# A nanobody against a putative quinol monooxygenase from Simiduia

An arginine on a strand of the target, a putative quinol monooxygenase from Simiduia, marked this site: it hydrogen-bonded to the nanobody's backbone beside a hydrophobic pocket. All structures here were computed, and each outcome is a prediction about binding rather than a measurement.

Target sequence: MSATRINRFVAKAGQADALKLFLTELIPYITASPGCESCELLQQESQKTEFFIVEKWHDKAAHQASVAGFPKDKIQSAMALLAEAPQGNYYQRC

Starting nanobody: QVQLQESGGGLVQAGGSLRLSCAASGRTSSILVMGWFRQAPGKEREFVTAIDLFFSYTNYADSVKGRFTISRDNAKNTAYLQMNSLKPEDTAVYYCAGESGYDYPKPSAYDYWGQGTQVTVSS

Computed backbone of the complex, before any changes:
């Protein structure tokens, strides 16, 4: 059964363009991961610092493997851009 | 150098709830994963749960799934473990751990450890 992952990211003031660049570069990695069915980066229309990534996966295990394979040094750099802890959850289709 | 300090342990009746805290200090920007392990007398230290600080992915041991919840407050550099529906087999010393990798269940992957806090669940 497919799994939907939705993650929310909020940039520090003045860092929206830097975070957008990082998240845009993250999309090809996610899309190429085994079991990824789709991946979409969204930016809030008014609050330019707010982003969502909506991912569809064949199963939760595929999403877990993708997270485990991502280079940690790139994650450390991105953490400095965030105003808040990222939020993420699994969702199922109704 | 990162220091981790657990708090919130204690004695609780079976079916009860307890919330553990793990405060991180020092160069906390190097931590990518925060986790909880536990060790009962005569047993090996076992994985309980962990949270990835960027992707917000959580992982739980099967024995605690649905009963325990990990969370974090980045502003306070603190992780929390909410333990509900506690059972006598949950009795253990609980350790907070931090790492810069993604191998959540393996204690050898964690670079930083707290001193532990005792949780005792009476029947």
């Amino acid at each position: 059964m497919s799994a939907t992952r939705i993650n929310r990211f909020v940039a520090k003031a003045g860092q929206a363009d830097a975070l957008k660049l990082f998240l845009t570069e993250l999309i090809p990695y996610i899309t190429a991961s085994p079991g990824c069915e789709s991946c979409e980066l969204l930016q809030q229309e008014s609050q330019k610092t707010e982003f969502f990534i909506v991912e569809k996966w064949h199963d939760k295990a595929a999403h877990q493997a993708s997270v485990a394979g991502f280079p940690k040094d790139k994650i450390q750099s991105a953490m400095a851009l965030l105003a808040e802890a990222p939020q993420g959850n699994y969702y199922q289709r109704c | 150098q990162v220091q981790l300090q657990e708090s919130g342990g204690g004695l609780v009746q079976a079916g009860g709830s307890l919330r553990l805290s793990c405060a991180a200090s020092g160069r906390t920007s190097s931590i990518l994963v925060m986790g909880w392990f536990r060790q009962a007398p005569g047993k090996e230290r076992e994985f309980v749960t962990a949270i990835d600080l960027f992707f917000s992915y959580t992982n739980y041991a099967d024995s605690v799934k649905g009963r325990f919840t990990i969370s974090r407050d980045n502003a306070k550099n603190t992780a929390y473990l909410q333990m509900n529906s506690l059972k006598p087999e949950d009795t253990a010393v609980y350790y907070c751990a931090g790492e810069s990798g993604y191998d959540y269940p393996k204690p050898s992957a964690y670079d930083y450890w707290g001193q532990g806090t005792q949780v005792t669940v009476s029947s």

Numbering is sequential along each chain, without an antibody scheme. Substituted residues are always the nanobody's, and their contact partners the target's.

At the start, F54 of CDR2 sat among the target's F9, F22, I75, A78, M79 and L82. Its neighbour F55 packed against V67, F70 and I75, while its backbone hydrogen-bonded to R5 and N7. L32 of CDR1 and Y102 of CDR3 lay on the target helix carrying K72 and I75.

## CDR2 and its flanking loops

The first design combined S30N in CDR1 with S56E in CDR2, and it ranked worse. S56 had hydrogen-bonded to the backbone of P86, rested on Q87 and offered its own backbone to R5, whereas S30 only grazed Q76. The variant could not be placed reliably. Glutamate may have been too long to fit beside the target strand.

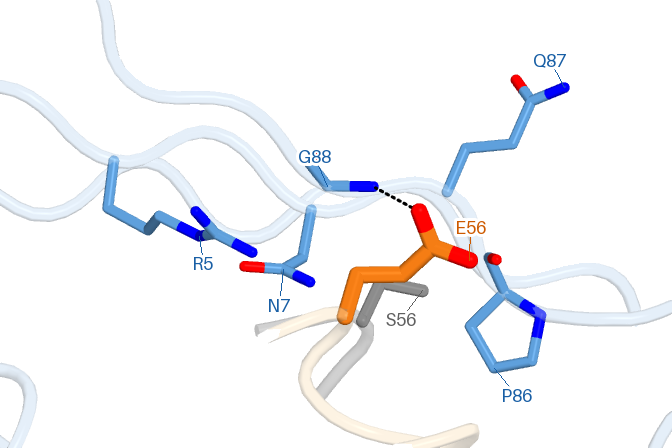
S56E near target R5, P86 and Q87, with the old side chain gray, the new one orange and target residues blue. In every panel, a dashed line is a polar contact in that particular model; the text goes by what most predictions agree on, which may be fewer bonds.

With S56G and Y57W, predicted binding was greatly reduced. Glycine removed the serine hydroxyl, and tryptophan replaced a tyrosine that had both packed and hydrogen-bonded with Q64. No dependable pose emerged, so a looser loop and an oversized ring were only possible explanations.

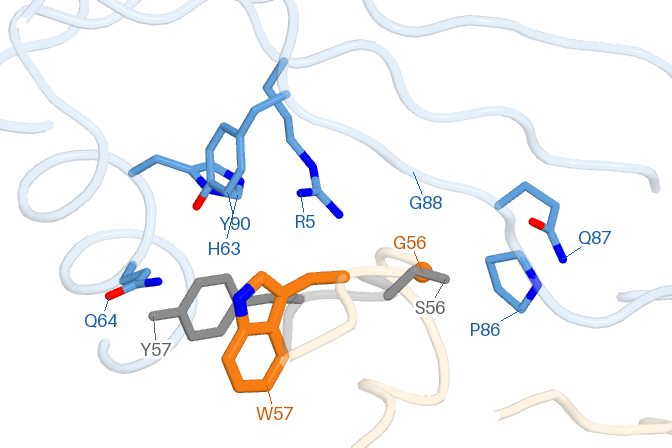
Y57W and S56G with target R5, Q64, P86 and Y90.

S56D and Y102K together improved predicted binding. D56 kept the backbone bond to R5, lay against P86 and Q87, and hydrogen-bonded to the backbone of G88 instead of P86. A short carboxylate is well suited to accepting a bond from a backbone amide. K102 left the tyrosine's place on K72 and I75 for A68 and G69. Either change could have helped, and both entered the working design.

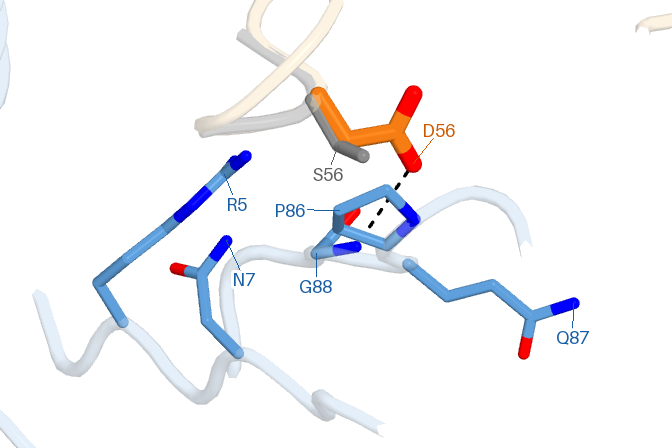
S56D beside target R5, P86, Q87 and G88.

Adding I31L and Y57R made the modelled interaction much weaker. Position 31 still just brushed M79, but R57 exchanged the tyrosine's contacts with Q64 and Y90 for packing and a hydrogen bond at V67. The nanobody shifted, breaking the backbone bonds from F55 to R5 and N7 and from S30 to Q76. New contacts, including a salt bridge from D56 to R5, apparently did not compensate.

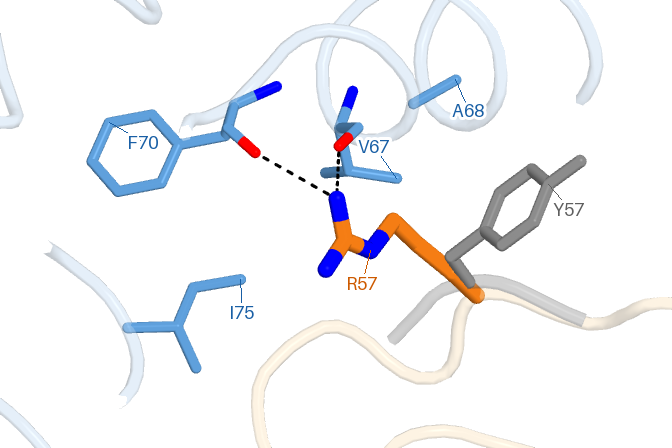
Y57R with target V67, A68, F70 and I75, the old binder overlaid on the new pose.

The design carrying F55S and S100K ranked far worse, and its placement was uncertain. Serine could hardly fill the space that F55 had occupied against V67, F70 and I75. That loss may have been the cause, although K100 also introduced a positive charge at a position near the target's K72.

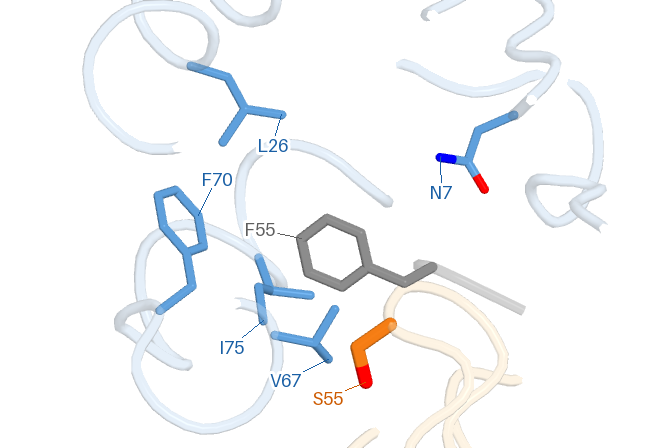
F55S among target L26, V67, F70 and I75.

D56V with Y57L was predicted to boost binding, and the pair was carried forward. Valine gave up the hydrogen bond to G88 but packed along P86, Q87 and G88, with the backbone bond to R5 intact. Leucine lost the hydrogen bond to Q64, yet touched V67 as well as Q64 and Y90. In the nanobody framework, R72 replaced N74 against the target's A85. Compact nonpolar packing seemed to suit this surface better than the polar bonds it displaced.

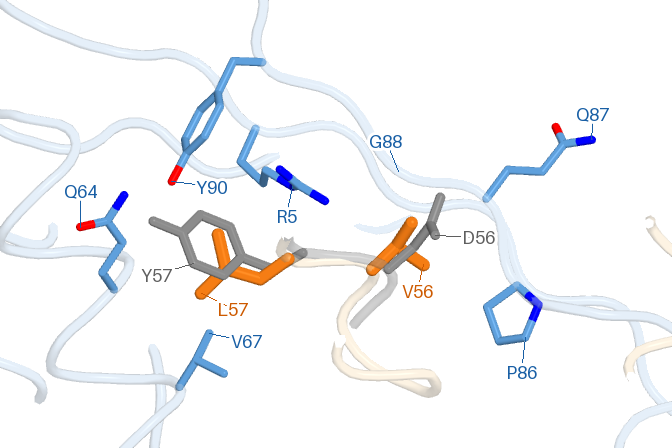
D56V and Y57L with target Q64, V67, P86, Q87, G88 and Y90.

## The pocket and the adjoining helix

With L32E and F54L, predicted binding fell sharply. The smaller leucine probably filled the pocket around F9, M79 and L82 less fully, while glutamate put a charge where L32 had covered I75 and its helix neighbours. Without a trustworthy pose, neither explanation could be checked.

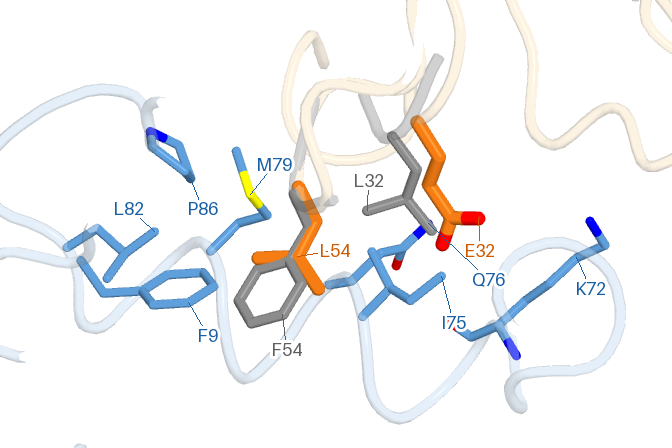
F54L and L32E with target F9, K72, I75, M79 and L82.

In CDR3, S100I and K102W weakened the modelled interaction. K102 had no consistent partner in the working design, and tryptophan gained packing against K72. Isoleucine, like the serine before it, scarcely reached K72 and Q76. These contacts did not explain the decline.

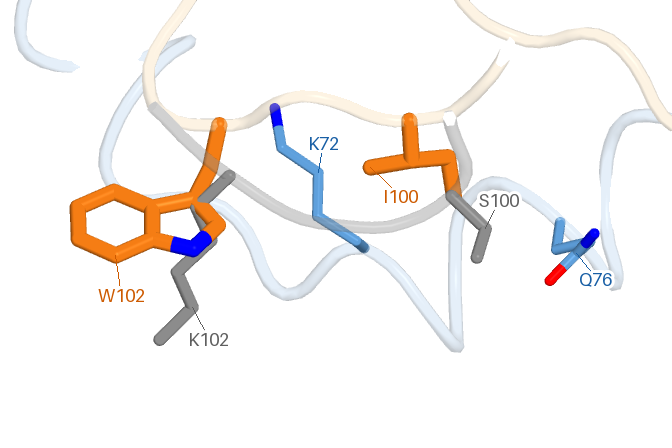
K102W and S100I near target K72 and Q76.

F55L and L57F swapped two CDR2 side chains, and the design ranked far worse. F55 had been contacting L26, V67, F70 and I75, while L57 lay across Q64, V67 and Y90. The swapped version found no convincing placement despite its identical composition, which suggested that side-chain shape mattered beyond overall hydrophobicity.

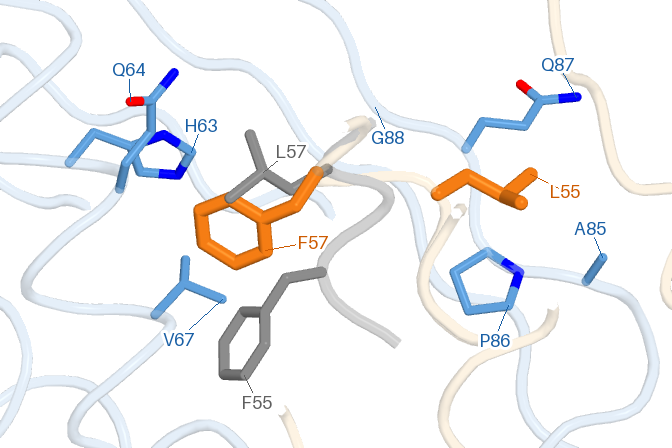
F55L and L57F overlaid on the earlier design's pose, with target H63, Q64, V67 and P86.

## CDR2 along the target strands

L32I and V56L, both conservative substitutions, greatly reduced predicted binding. I32 still met K72, I75 and Q76, and L56 retained the bond to R5 and the packing from P86 to G88. The unchanged partners offered no explanation, though the longer leucine or the altered branching at 32 might have strained a close fit.

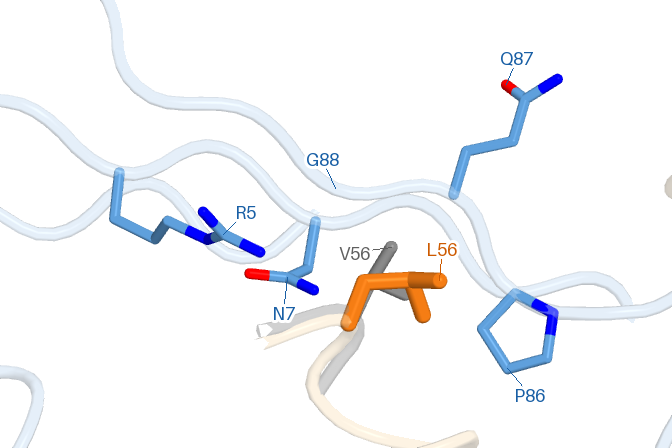
V56L beside target R5, P86, Q87 and G88.

The next design, L32F with V56S, ranked worse. Phenylalanine kept the leucine's helix partners, and serine traded packing on P86 and G88 for hydrogen bonds to their backbones. The backbone bond from the nanobody's S30 to Q76 disappeared. The larger ring may have disturbed CDR1, or the serine's new bonds may have been worth less than valine's packing.

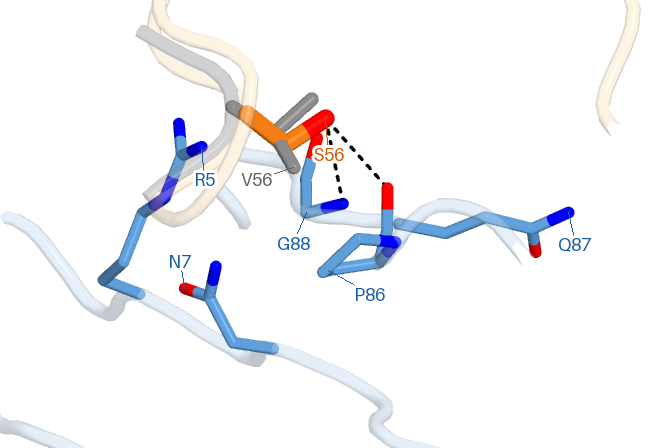
V56S with target R5, N7, P86, Q87 and G88.

F54A and L57A were predicted to diminish binding severely, and the variant could not be positioned with any certainty. A lone methyl group could hardly stand in for the ring among F9, F22, M79 and L82, or for the leucine spanning Q64, V67 and Y90. Lost packing was the likely cause, though each substitution's share was unknown.

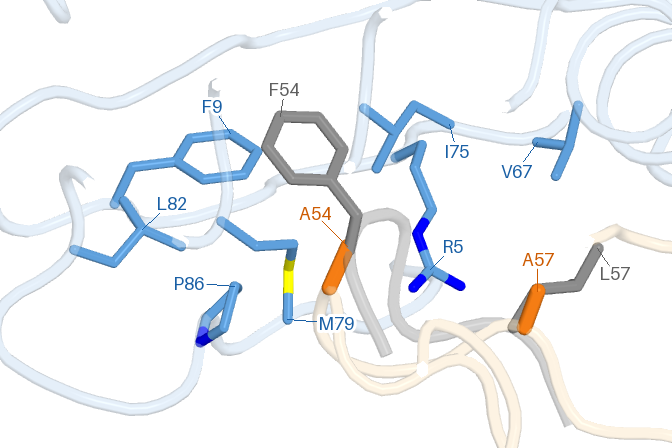
F54A and L57A overlaid on the earlier design's pose, with target F9, V67, I75, M79 and L82.

Restoring the original CDR2 through V56S and L57Y left the modelled interaction much weaker. The hydrogen bonds to P86 and Q64 returned, but packing on P86, G88, V67 and Y90 was lost at these positions, and the nanobody's F55 no longer reached L26. This supported valine and leucine as a pair, plausibly because polar groups must shed water to bond at an interface and often gain little overall.

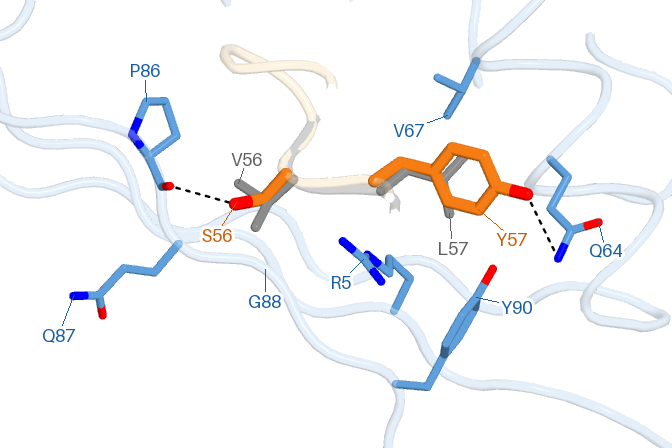
V56S and L57Y with target Q64, V67, P86, G88 and Y90.

A design with S30Y and L53K ranked far worse and gave no reliable pose. S30 had bonded to Q76 through its backbone, and L53 had only skimmed M79 and P86. A bulky tyrosine might have displaced CDR1, or a lysine charge might have sat poorly at the pocket's nonpolar rim.

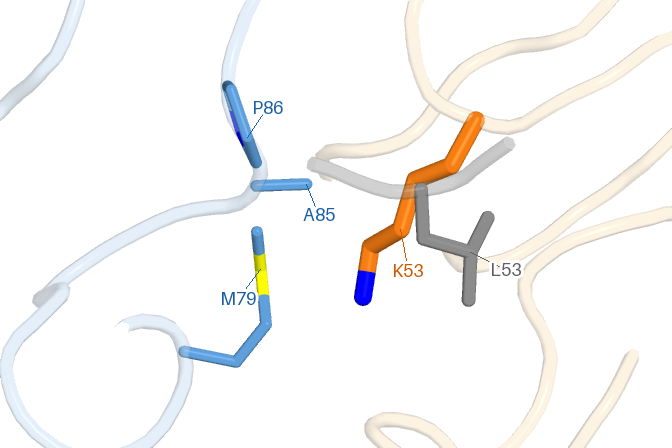
L53K near target M79, A85 and P86.

After I31W and L57F, predicted binding was much reduced. Tryptophan found no lasting partner where isoleucine had brushed M79, and phenylalanine kept Q64 but lost V67 and Y90. Elsewhere in the nanobody, L53 gained packing against M79, while F54 lost L82 and R72 lost A85. A flat ring at 57 seemed to fit less well than a branched leucine, though the tryptophan could also have contributed.

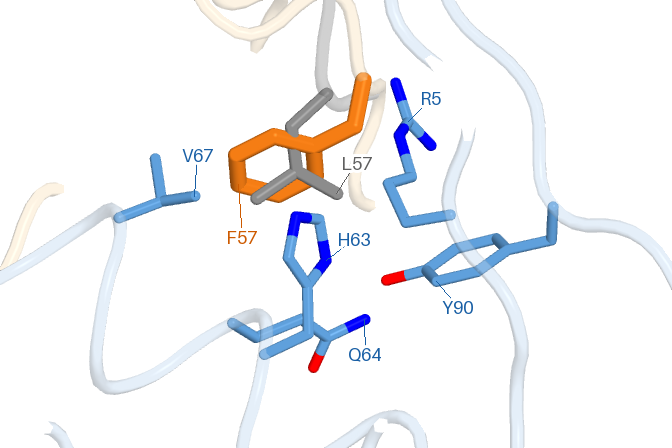
L57F with target H63, Q64, V67 and Y90.

## CDR1 and CDR3 on the target helix

L32Y with G101S weakened the modelled interaction. Tyrosine covered K72, I75 and Q76 as leucine had, and position 101 remained at the fringe of K72. The nanobody's S30 lost its backbone bond to Q76, and its R72 left A85. The same bond had vanished in the design containing F32, hinting that a ring at 32 nudged CDR1 out of place.

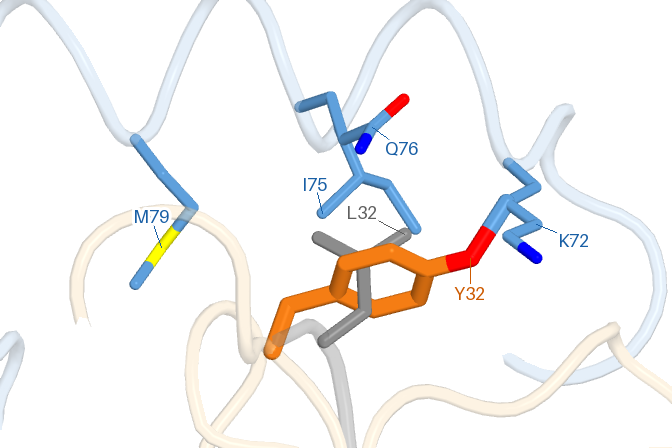
L32Y against target K72, I75, Q76 and M79.

S29D and S30D improved predicted binding, and both joined the working design. Where S29 had only grazed Q76 and M79, D29 packed against M79 and A80. D30 retained the backbone bond to Q76 and added one from its side chain, a natural pairing of carboxylate and glutamine amide. Together they appeared to seat CDR1 more firmly on the helix.

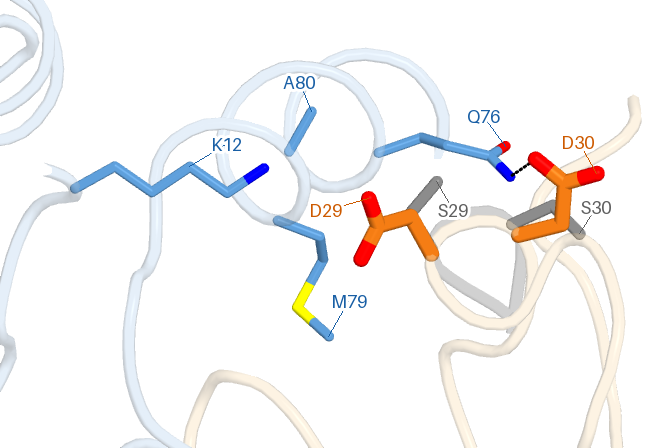
S29D and S30D with target K12, Q76, M79 and A80.

The design carrying D29S and K102W ranked worse. Serine gave up the packing on M79 and A80, while tryptophan reached V67 and I75 in place of a lysine that had hardly met Q76. Framework N74 lost its contact with the target's E84 and exchanged a backbone bond to A85 for simple packing. These losses apparently outweighed anything the tryptophan offered.

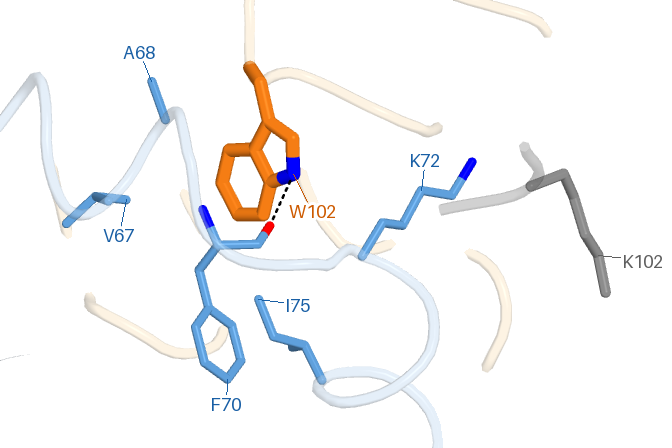
K102W with target V67, F70, K72 and I75, the old binder overlaid on the new pose.

## The interface as a whole

The best design carried S29D, S30D, S56V, Y57L and Y102K. It ranked far better than the starting nanobody, and its interface was predicted with confidence.

Final nanobody: QVQLQESGGGLVQAGGSLRLSCAASGRTDDILVMGWFRQAPGKEREFVTAIDLFFVLTNYADSVKGRFTISRDNAKNTAYLQMNSLKPEDTAVYYCAGESGKDYPKPSAYDYWGQGTQVTVSS

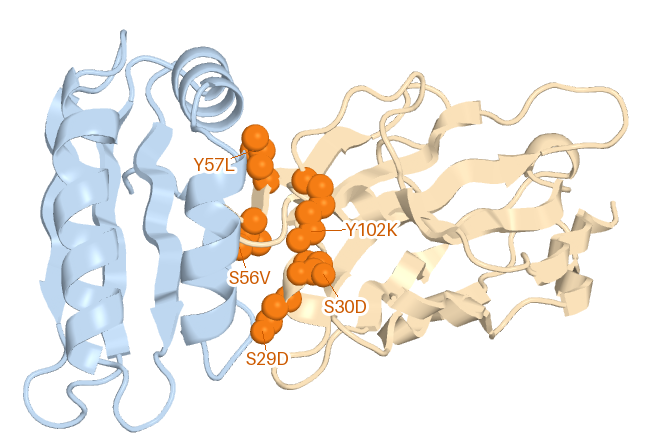
The final complex, with the target pale blue, the nanobody pale orange and side chains that differ from the start as orange spheres.

The predictions favored a binder centred on CDR2, with phenylalanine at 54 in the hydrophobic pocket and another at 55, whose backbone bonded to the target's R5 and N7. Beside these they favored compact aliphatic side chains: valine at 56 along P86 to G88, and leucine at 57 across Q64, V67 and Y90. In CDR1, leucine at 32 and aspartates at 29 and 30 suited the target helix. CDR3 supplied a salt bridge from E99 to the target's K72, although its D103 remained close to the like charge of the target's D73.

The predictions disfavored designs that shrank either phenylalanine, put a longer side chain at 56, placed a ring or arginine at 57, replaced L32 or added tryptophan at 102. Because substitutions came in pairs, these preferences were inferences for any single position. Overall, the favored binder packed closely with nonpolar side chains at the centre, preserved its backbone hydrogen bonds and kept its charges at the edge.